Editing a nanobody against an Alcanivorax antitoxin domain

The target is the antitoxin Xre/MbcA/ParS toxin-binding domain-containing protein from Alcanivorax sp. 1008, or possibly one domain of it: MYPETSLNEGLMAGANKPQPTKRIATALAADVLGSPENAKAWLNTPNAALGSKKPADLLSTQAGTNQVCSVLYAIQYGGAV

The starting binder is a nanobody, numbered sequentially like the target rather than by an antibody scheme: QVKLEESGGGLVQAGGSLRLSCAASGSTFGLDIMGWFRQAPGKEREFVADIGRIRGNAYYADSVKGRFTIYRDNYKNTVYLQMNSLKPEDTAVYYCNAFDIRLLRQYWGQGTQVTVSS

In silico complex, binder last:
């Protein structure tokens, strides 16, 4: 359940989106890669799976955040089903 | 679908302790980040703590560090928040949050009230 606590309908719509946030992507990187330090290094290193872009630079958009999370999924699970 | 159900809220005196629980049910495979947010009356919802499934790395808001401990039981798909040394400013509705890495989707619980009296 999402609380109805604001008349700011635009902020409520954004706050209730089911897609990952930058905070989630960052927490996920730390957990998948073993530490916050490893996550920071990875986020700031150009990555071939992301077209040689830094993962951190992709977190400014929803599409980029989804891509970063998908790469982390592949790292952890190896694309296994 | 994933359903999150919080429990363990209530009224407690300052200095006291509570443990919140959040049980996930449904298609819970892939819930890699679980955590807690809170919202006090008239304030924006704020992050409290989260914890990863794989390494169990826990992260806390500065306002709760040293007083709150998050942990999870992956077998039960349940996350807990042990809240010690409670203060009146901890009074809020506490919401469980989970992220499914497979579906790239967040889920939210209905919330549980915590009230800390002075």
């Amino acid at each position: 359940m999402y609380p109805e606590t604001s008349l700011n309908e635009g902020l409520m719509a954004g706050a209730n989106k089911p897609q990952p946030t930058k905070r989630i992507a960052t927490a996920l990187a730390a957990d998948v890669l073993g530490s916050p330090e490893n996550a920071k290094a990875w986020l700031n290193t150009p990555n071939a799976a992301l077209g040689s872009k830094k993962p951190a630079d992709l977190l400014s958009t929803q599409a980029g955040t989804n891509q970063v999370c998908s790469v982390l999924y592949a790292i952890q699970y190896g694309g296994a089903v | 679908q994933v359903k999150l159900e919080e429990s363990g809220g209530g009224l407690v005196q300052a200095g006291g302790s509570l443990r919140l629980s959040c049980a996930a049910s449904g298609s819970t495979f892939g819930l890699d980040i679980m955590g807690w947010f809170r919202q006090a009356p008239g304030k924006e919802r704020e992050f409290v703590a989260d914890i990863g499934r794989i390494r169990g790395n826990a992260y806390y808001a500065d306002s709760v560090k040293g007083r709150f401990t998050i942990y999870r039981d992956n077998y039960k798909n349940t996350v807990y928040l042990q809240m010690n040394s409670l203060k009146p400013e901890d009074t809020a509705v506490y919401y469980c949050n989970a992220f499914d890495i497979r579906l790239l989707r967040q889920y939210w619980g209905q919330g549980t009230q915590v009230t800390v009296s002075s």

All structures and outcomes here come from a prediction model, so treat them as informed guesses rather than measurements.

The first design, R102P, scores below the parent sequence. Proline touches the target's Tyr73 as Arg102 did, but the nanobody shifts. Its Ile33 trades target Leu28 for Ile24, its Asp50 gains a salt bridge to target Arg23, and CDR2 loses contact with target Val32 and Gly34. Proline restricts the backbone, which may bend CDR3 into a less suitable shape.

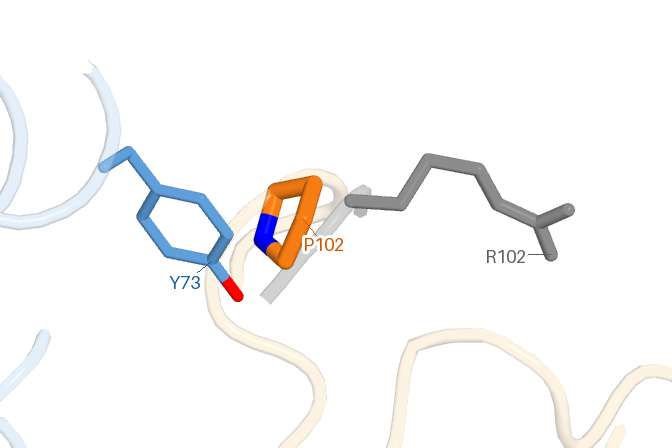
R102P beside target Tyr73, with the old binder laid onto the new pose, the old side chain gray, the new one orange and target residues blue. Each close-up shows one of several predicted models, with close polar atoms joined by dashes; the text counts only contacts that most of the models share.

R55K, in CDR2, ranks level with the parent sequence. Lysine gives up some packing against the target's Asp31 but keeps the backbone hydrogen bond to it, along with the contact to Gly34. That bond needs no particular side chain, which may explain the indifference.

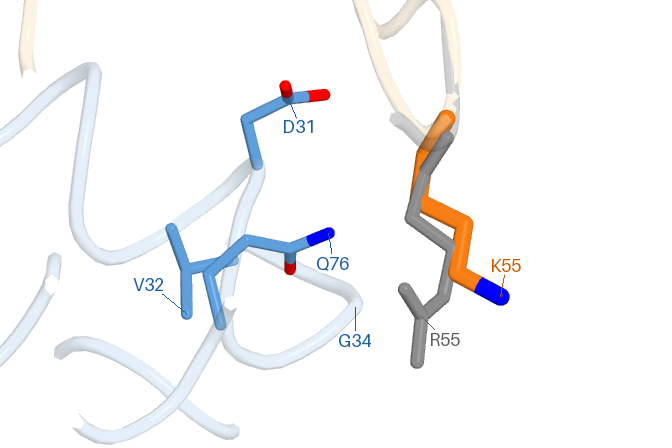
R55K with target Asp31, Val32, Gly34 and Gln76.

I101A is computed to be favorable and becomes part of the parent sequence. In this CDR3 position, alanine reaches the same target residues as isoleucine, Leu28 and Tyr73, while the binder's Ile54 loses touch with target Val32. A methyl group seems sufficient for this hydrophobic spot, and the branched side chain may have been crowding it.

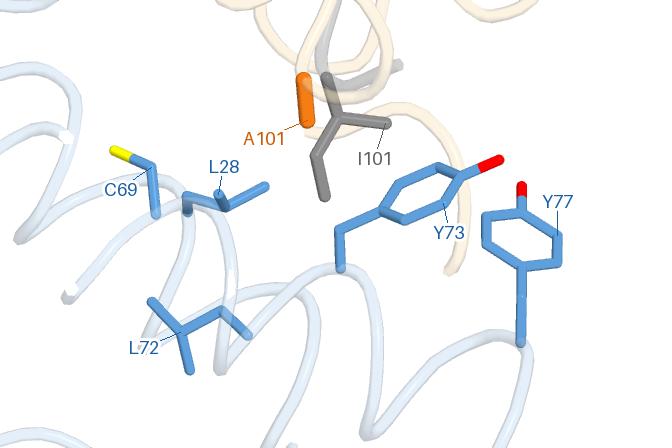
I101A among target Leu28, Cys69, Leu72, Tyr73 and Tyr77.

R105D scores far below the parent sequence. Arg105 in CDR3 rests against the target's Pro18, whereas aspartate turns to Lys17 and forms a salt bridge, and the binder's Leu104 lets go of target Cys69. An exposed salt bridge often gains little over contact with water, and this one apparently cannot repay the lost packing.

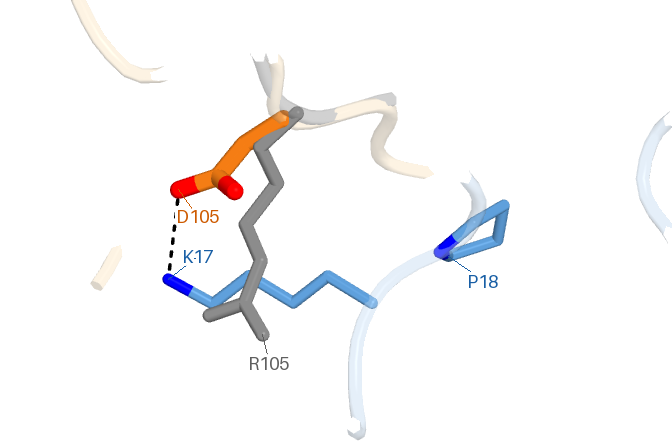
R105D next to target Lys17 and Pro18.

With Q106V, the design ranks higher, and the edit joins I101A in the parent sequence. Glutamine's hydrogen bonds to the backbone of target Lys17 and Gln19 disappear, but valine keeps the backbone-to-backbone bond with Pro18 and nestles against Pro18, Gln19 and Ile24. The nanobody framework also engages, with Arg45 hydrogen bonding to target Asn16 and Trp108 to the backbone of Lys17. A compact nonpolar side chain plausibly lets this target loop settle against the binder.

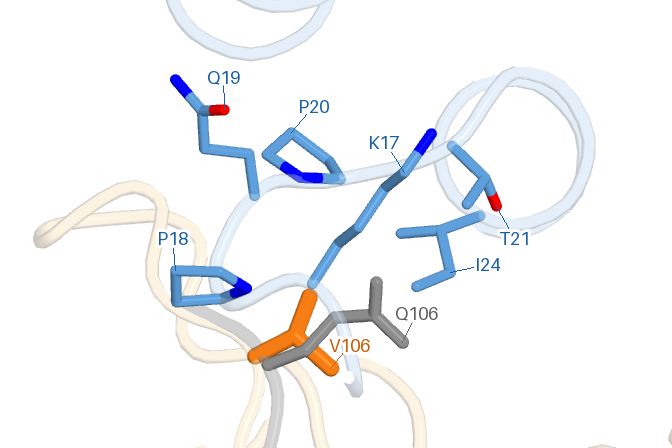
Q106V with target residues Lys17 through Thr21 and Ile24.

R55W leaves the ranking essentially unchanged. Tryptophan loses arginine's additional hydrogen bonds to the backbone of target Asp31 and Val32, but it lies against Asp31 and Gly34 and retains its own backbone bond to Asp31. Since lysine is also tolerated, the main chain probably matters most here. Arg55 stays.

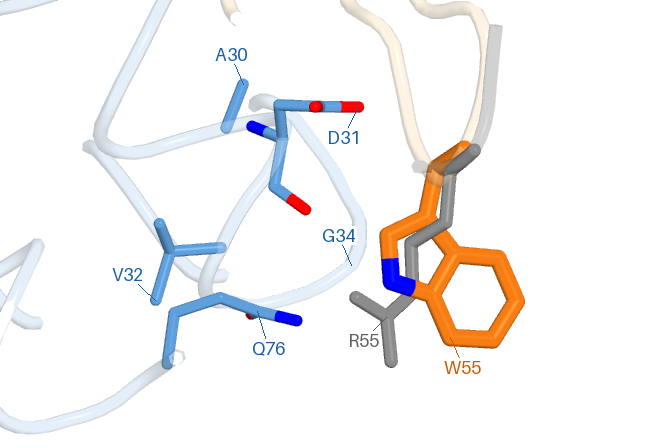
R55W near target Ala30, Asp31, Val32, Gly34 and Gln76.

One position earlier, I54K also scores about the same as the parent sequence. Lysine preserves the backbone hydrogen bond to target Asp31 and the contact with Gln76, but loses isoleucine's packing against Asp31. It forms no salt bridge, so simply placing a positive charge near that aspartate seems to add nothing.

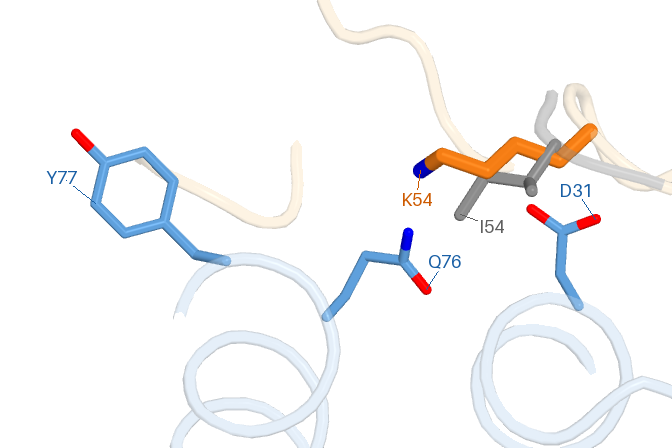
I54K with target Asp31, Gln76 and Tyr77.

I33F is computed to be strongly unfavorable. Ile33 in CDR1 sits against Ala27 and Leu28 on a target helix, and with phenylalanine the model can no longer place the nanobody reliably. There are no trustworthy new contacts to compare, but the ring is probably too bulky for the space.

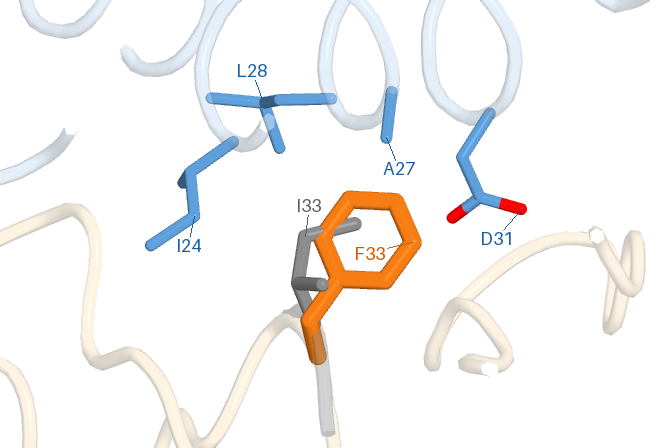
I33F with target Ile24, Ala27, Leu28 and Asp31.

G56K is computed to be neutral. Glycine and lysine alike only graze the target's Asp31. Nearby, the binder's Asn57 picks up target Pro36, and its Tyr59 swaps target Ala30 for Ala27. The added side chain likely points into solvent, and the parent sequence keeps its glycine.

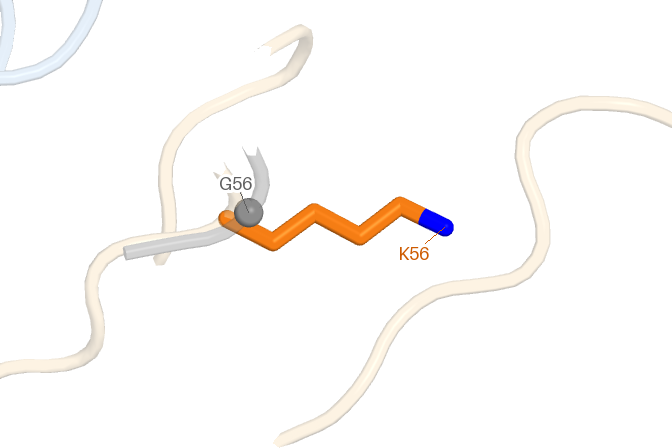
G56K, with no target residue close enough to be drawn.

V106I ranks far lower than the parent sequence. Isoleucine holds the backbone bond to target Pro18, but contacts Pro20 in place of Ile24. The framework's Arg45 and Trp108 lose their hold on target Asn16 and Lys17. One extra carbon may be enough to nudge that loop out of position.

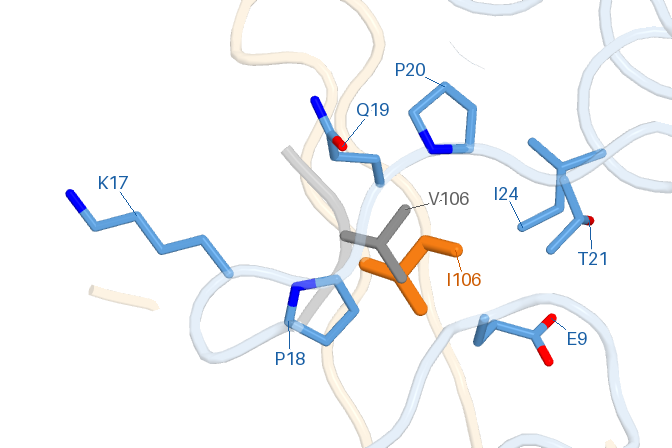
V106I with target Glu9, Lys17 through Thr21, and Ile24.

G52K scores far below the parent sequence too. Gly52 in CDR2 has only faint contact with target Asp31, yet lysine leaves the model without a dependable arrangement of the complex. A glycine with few contacts can still matter, perhaps because its lack of a side chain lets the loop approach the target.

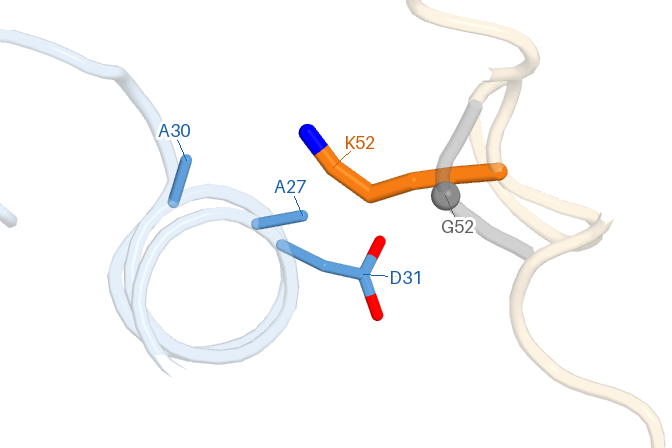
G52K beside target Ala27, Ala30 and Asp31.

G52N ranks lower, though less severely. Asparagine adds a hydrogen bond to the backbone of target Ala27 and presses against Asp31, while the binder's Tyr59 loses target Ala30. Both substitutions are consistent with a tight spot, or a backbone shape, that suits glycine best.

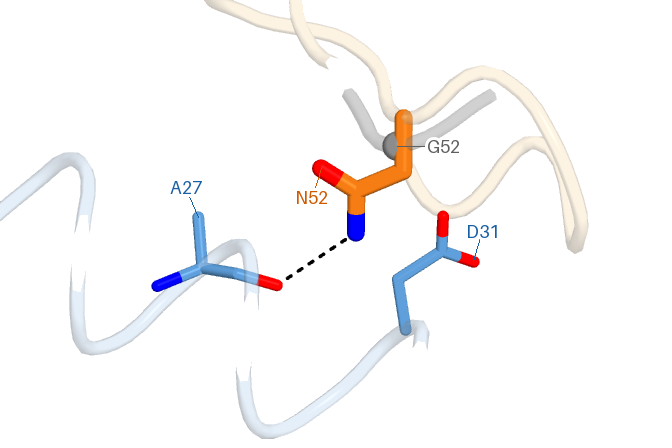
G52N beside target Ala27 and Asp31.

D32S, in CDR1, is computed to be very unfavorable. In the parent sequence, Asp32 only brushes target Leu28, Asp31 and Tyr77, and serine brushes just Leu28 and Asp31. Farther away, the hydrogen bonds from binder Arg45 and Trp108 to the target loop vanish. The local contacts do not explain so large a drop.

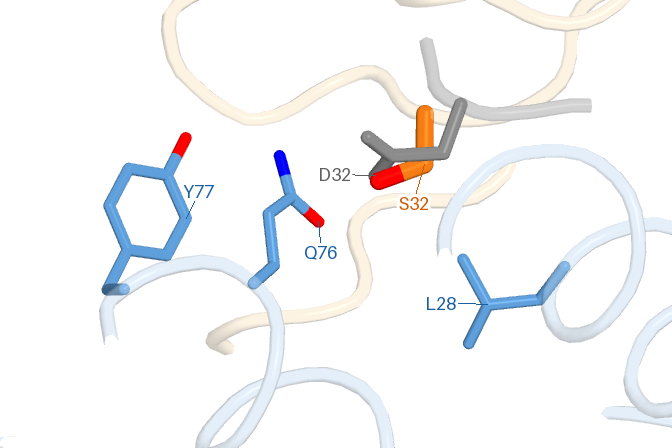
D32S with target Leu28, Gln76 and Tyr77.

I54L ranks alongside the parent sequence. Leucine reproduces isoleucine's backbone hydrogen bond to target Asp31 and its packing against Asp31 and Gln76. These partners are polar, so reshaping a hydrophobic side chain presumably offers them nothing new.

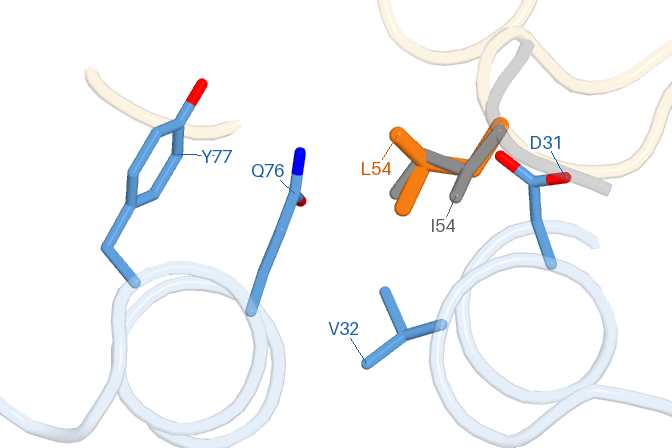
I54L with target Asp31, Val32, Gln76 and Tyr77.

F99W scores far below the parent sequence. Phe99 in CDR3 fits among the target's Pro20, Ile24 and Cys69. Tryptophan loses Cys69 and the nanobody moves, separating binder Ile33 from target Leu28, binder Ala101 from target Tyr73, and binder Arg45 from target Asn16. The larger ring seems to wedge the surfaces apart.

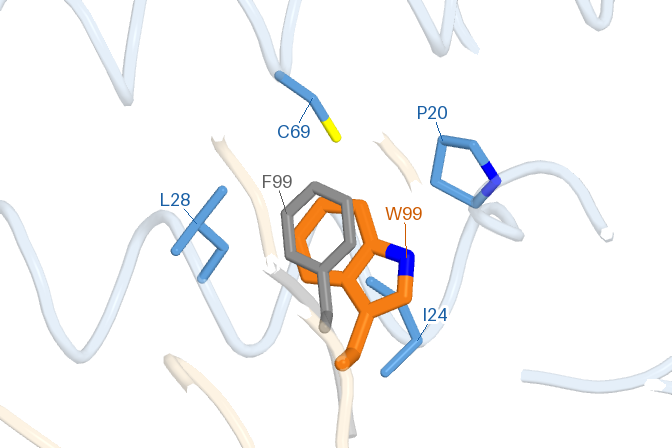
F99W among target Pro20, Ile24, Leu28 and Cys69.

V106Y also ranks much lower. Tyrosine touches target Leu7 and Ile24, but gives up Pro18 and Gln19, including the backbone bond to Pro18. The framework contacts with target Asn16 and Lys17 go too. Glutamine, isoleucine and tyrosine are all larger than valine and all lack those framework hydrogen bonds, which suggests that size governs this position.

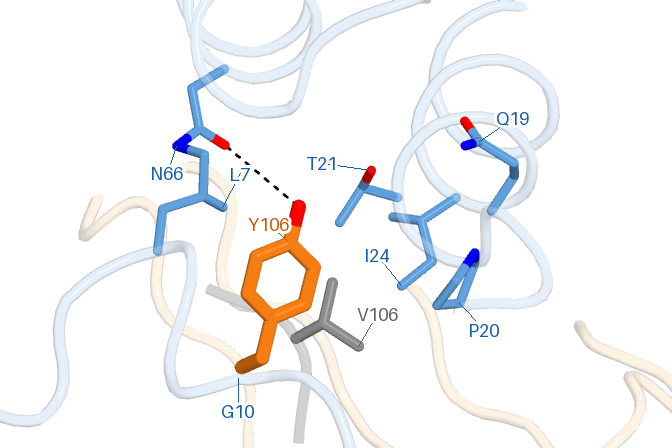
V106Y with target residues including Leu7, Gln19, Pro20 and Ile24.

A101V is computed to be unfavorable. Valine keeps alanine's contacts with target Leu28 and Tyr73 and adds Cys69, so touching more of the target is no guarantee of improvement. Both valine and isoleucine branch close to the backbone, and this site appears to lack comfortable room for that.

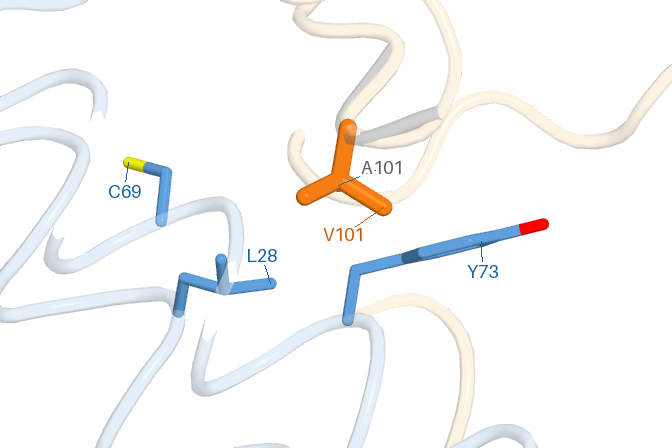
A101V among target Leu28, Cys69 and Tyr73.

I54R scores above the parent sequence and is carried forward. Arginine keeps isoleucine's contacts and adds a salt bridge to target Asp31 and hydrogen bonds to Gln76 and Tyr77. Its broad guanidinium group can serve several partners at once, which likely explains a gain that lysine and leucine do not deliver. That seems to outweigh the binder's Asp32 now sitting close to the like-charged target Asp31. Meanwhile, binder Asn57 takes over from Tyr59 against target Ala30 and Pro36.

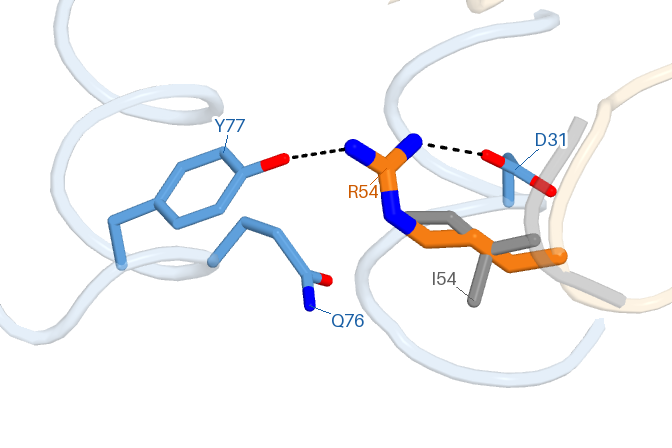
I54R with target Asp31, Gln76 and Tyr77.

The best design overall is I54R+I101A+Q106V, which ranks far higher than the starting nanobody and has a confidently predicted interface. Its sequence is: QVKLEESGGGLVQAGGSLRLSCAASGSTFGLDIMGWFRQAPGKEREFVADIGRRRGNAYYADSVKGRFTIYRDNYKNTVYLQMNSLKPEDTAVYYCNAFDARLLRVYWGQGTQVTVSS

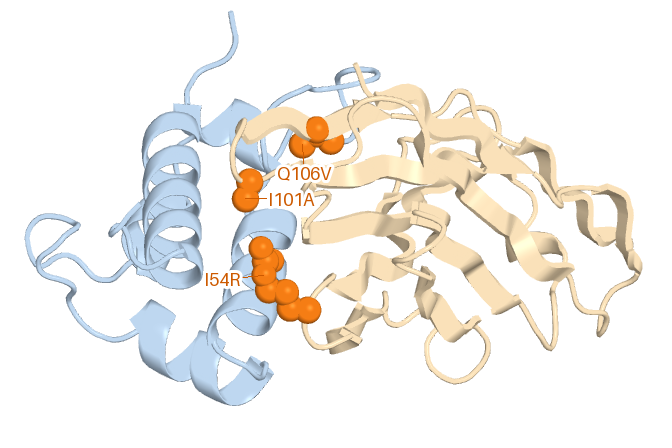
The final complex, with the target pale blue, the binder pale orange and the side chains that differ from the start as orange spheres.

For this target, the predictions favor a closely fitted nonpolar center. On the binder, that means Ile33 against target Ala27 and Leu28, Phe99 against target Pro20, Ile24 and Cys69, and a small Ala101 against target Leu28 and Tyr73. Every larger side chain tried at these positions ranks lower.

On one side of this center, the target's Asp31 takes backbone hydrogen bonds from binder residues 53 to 55. The model prefers arginine at 54, where it links target Asp31, Gln76 and Tyr77, and glycine at 52, while positions 55 and 56 accept the substitutions tried. On the other side, it favors a compact valine at 106, bonded through its backbone to target Pro18, with the framework's Arg45 and Trp108 holding target Asn16 and Lys17.

The predictions also argue against proline at binder position 102, aspartate at 105 and serine at 32. Above all, they discourage adding a contact at the expense of fit: a new salt bridge or hydrogen bond is expected to help when the surrounding interface stays in place.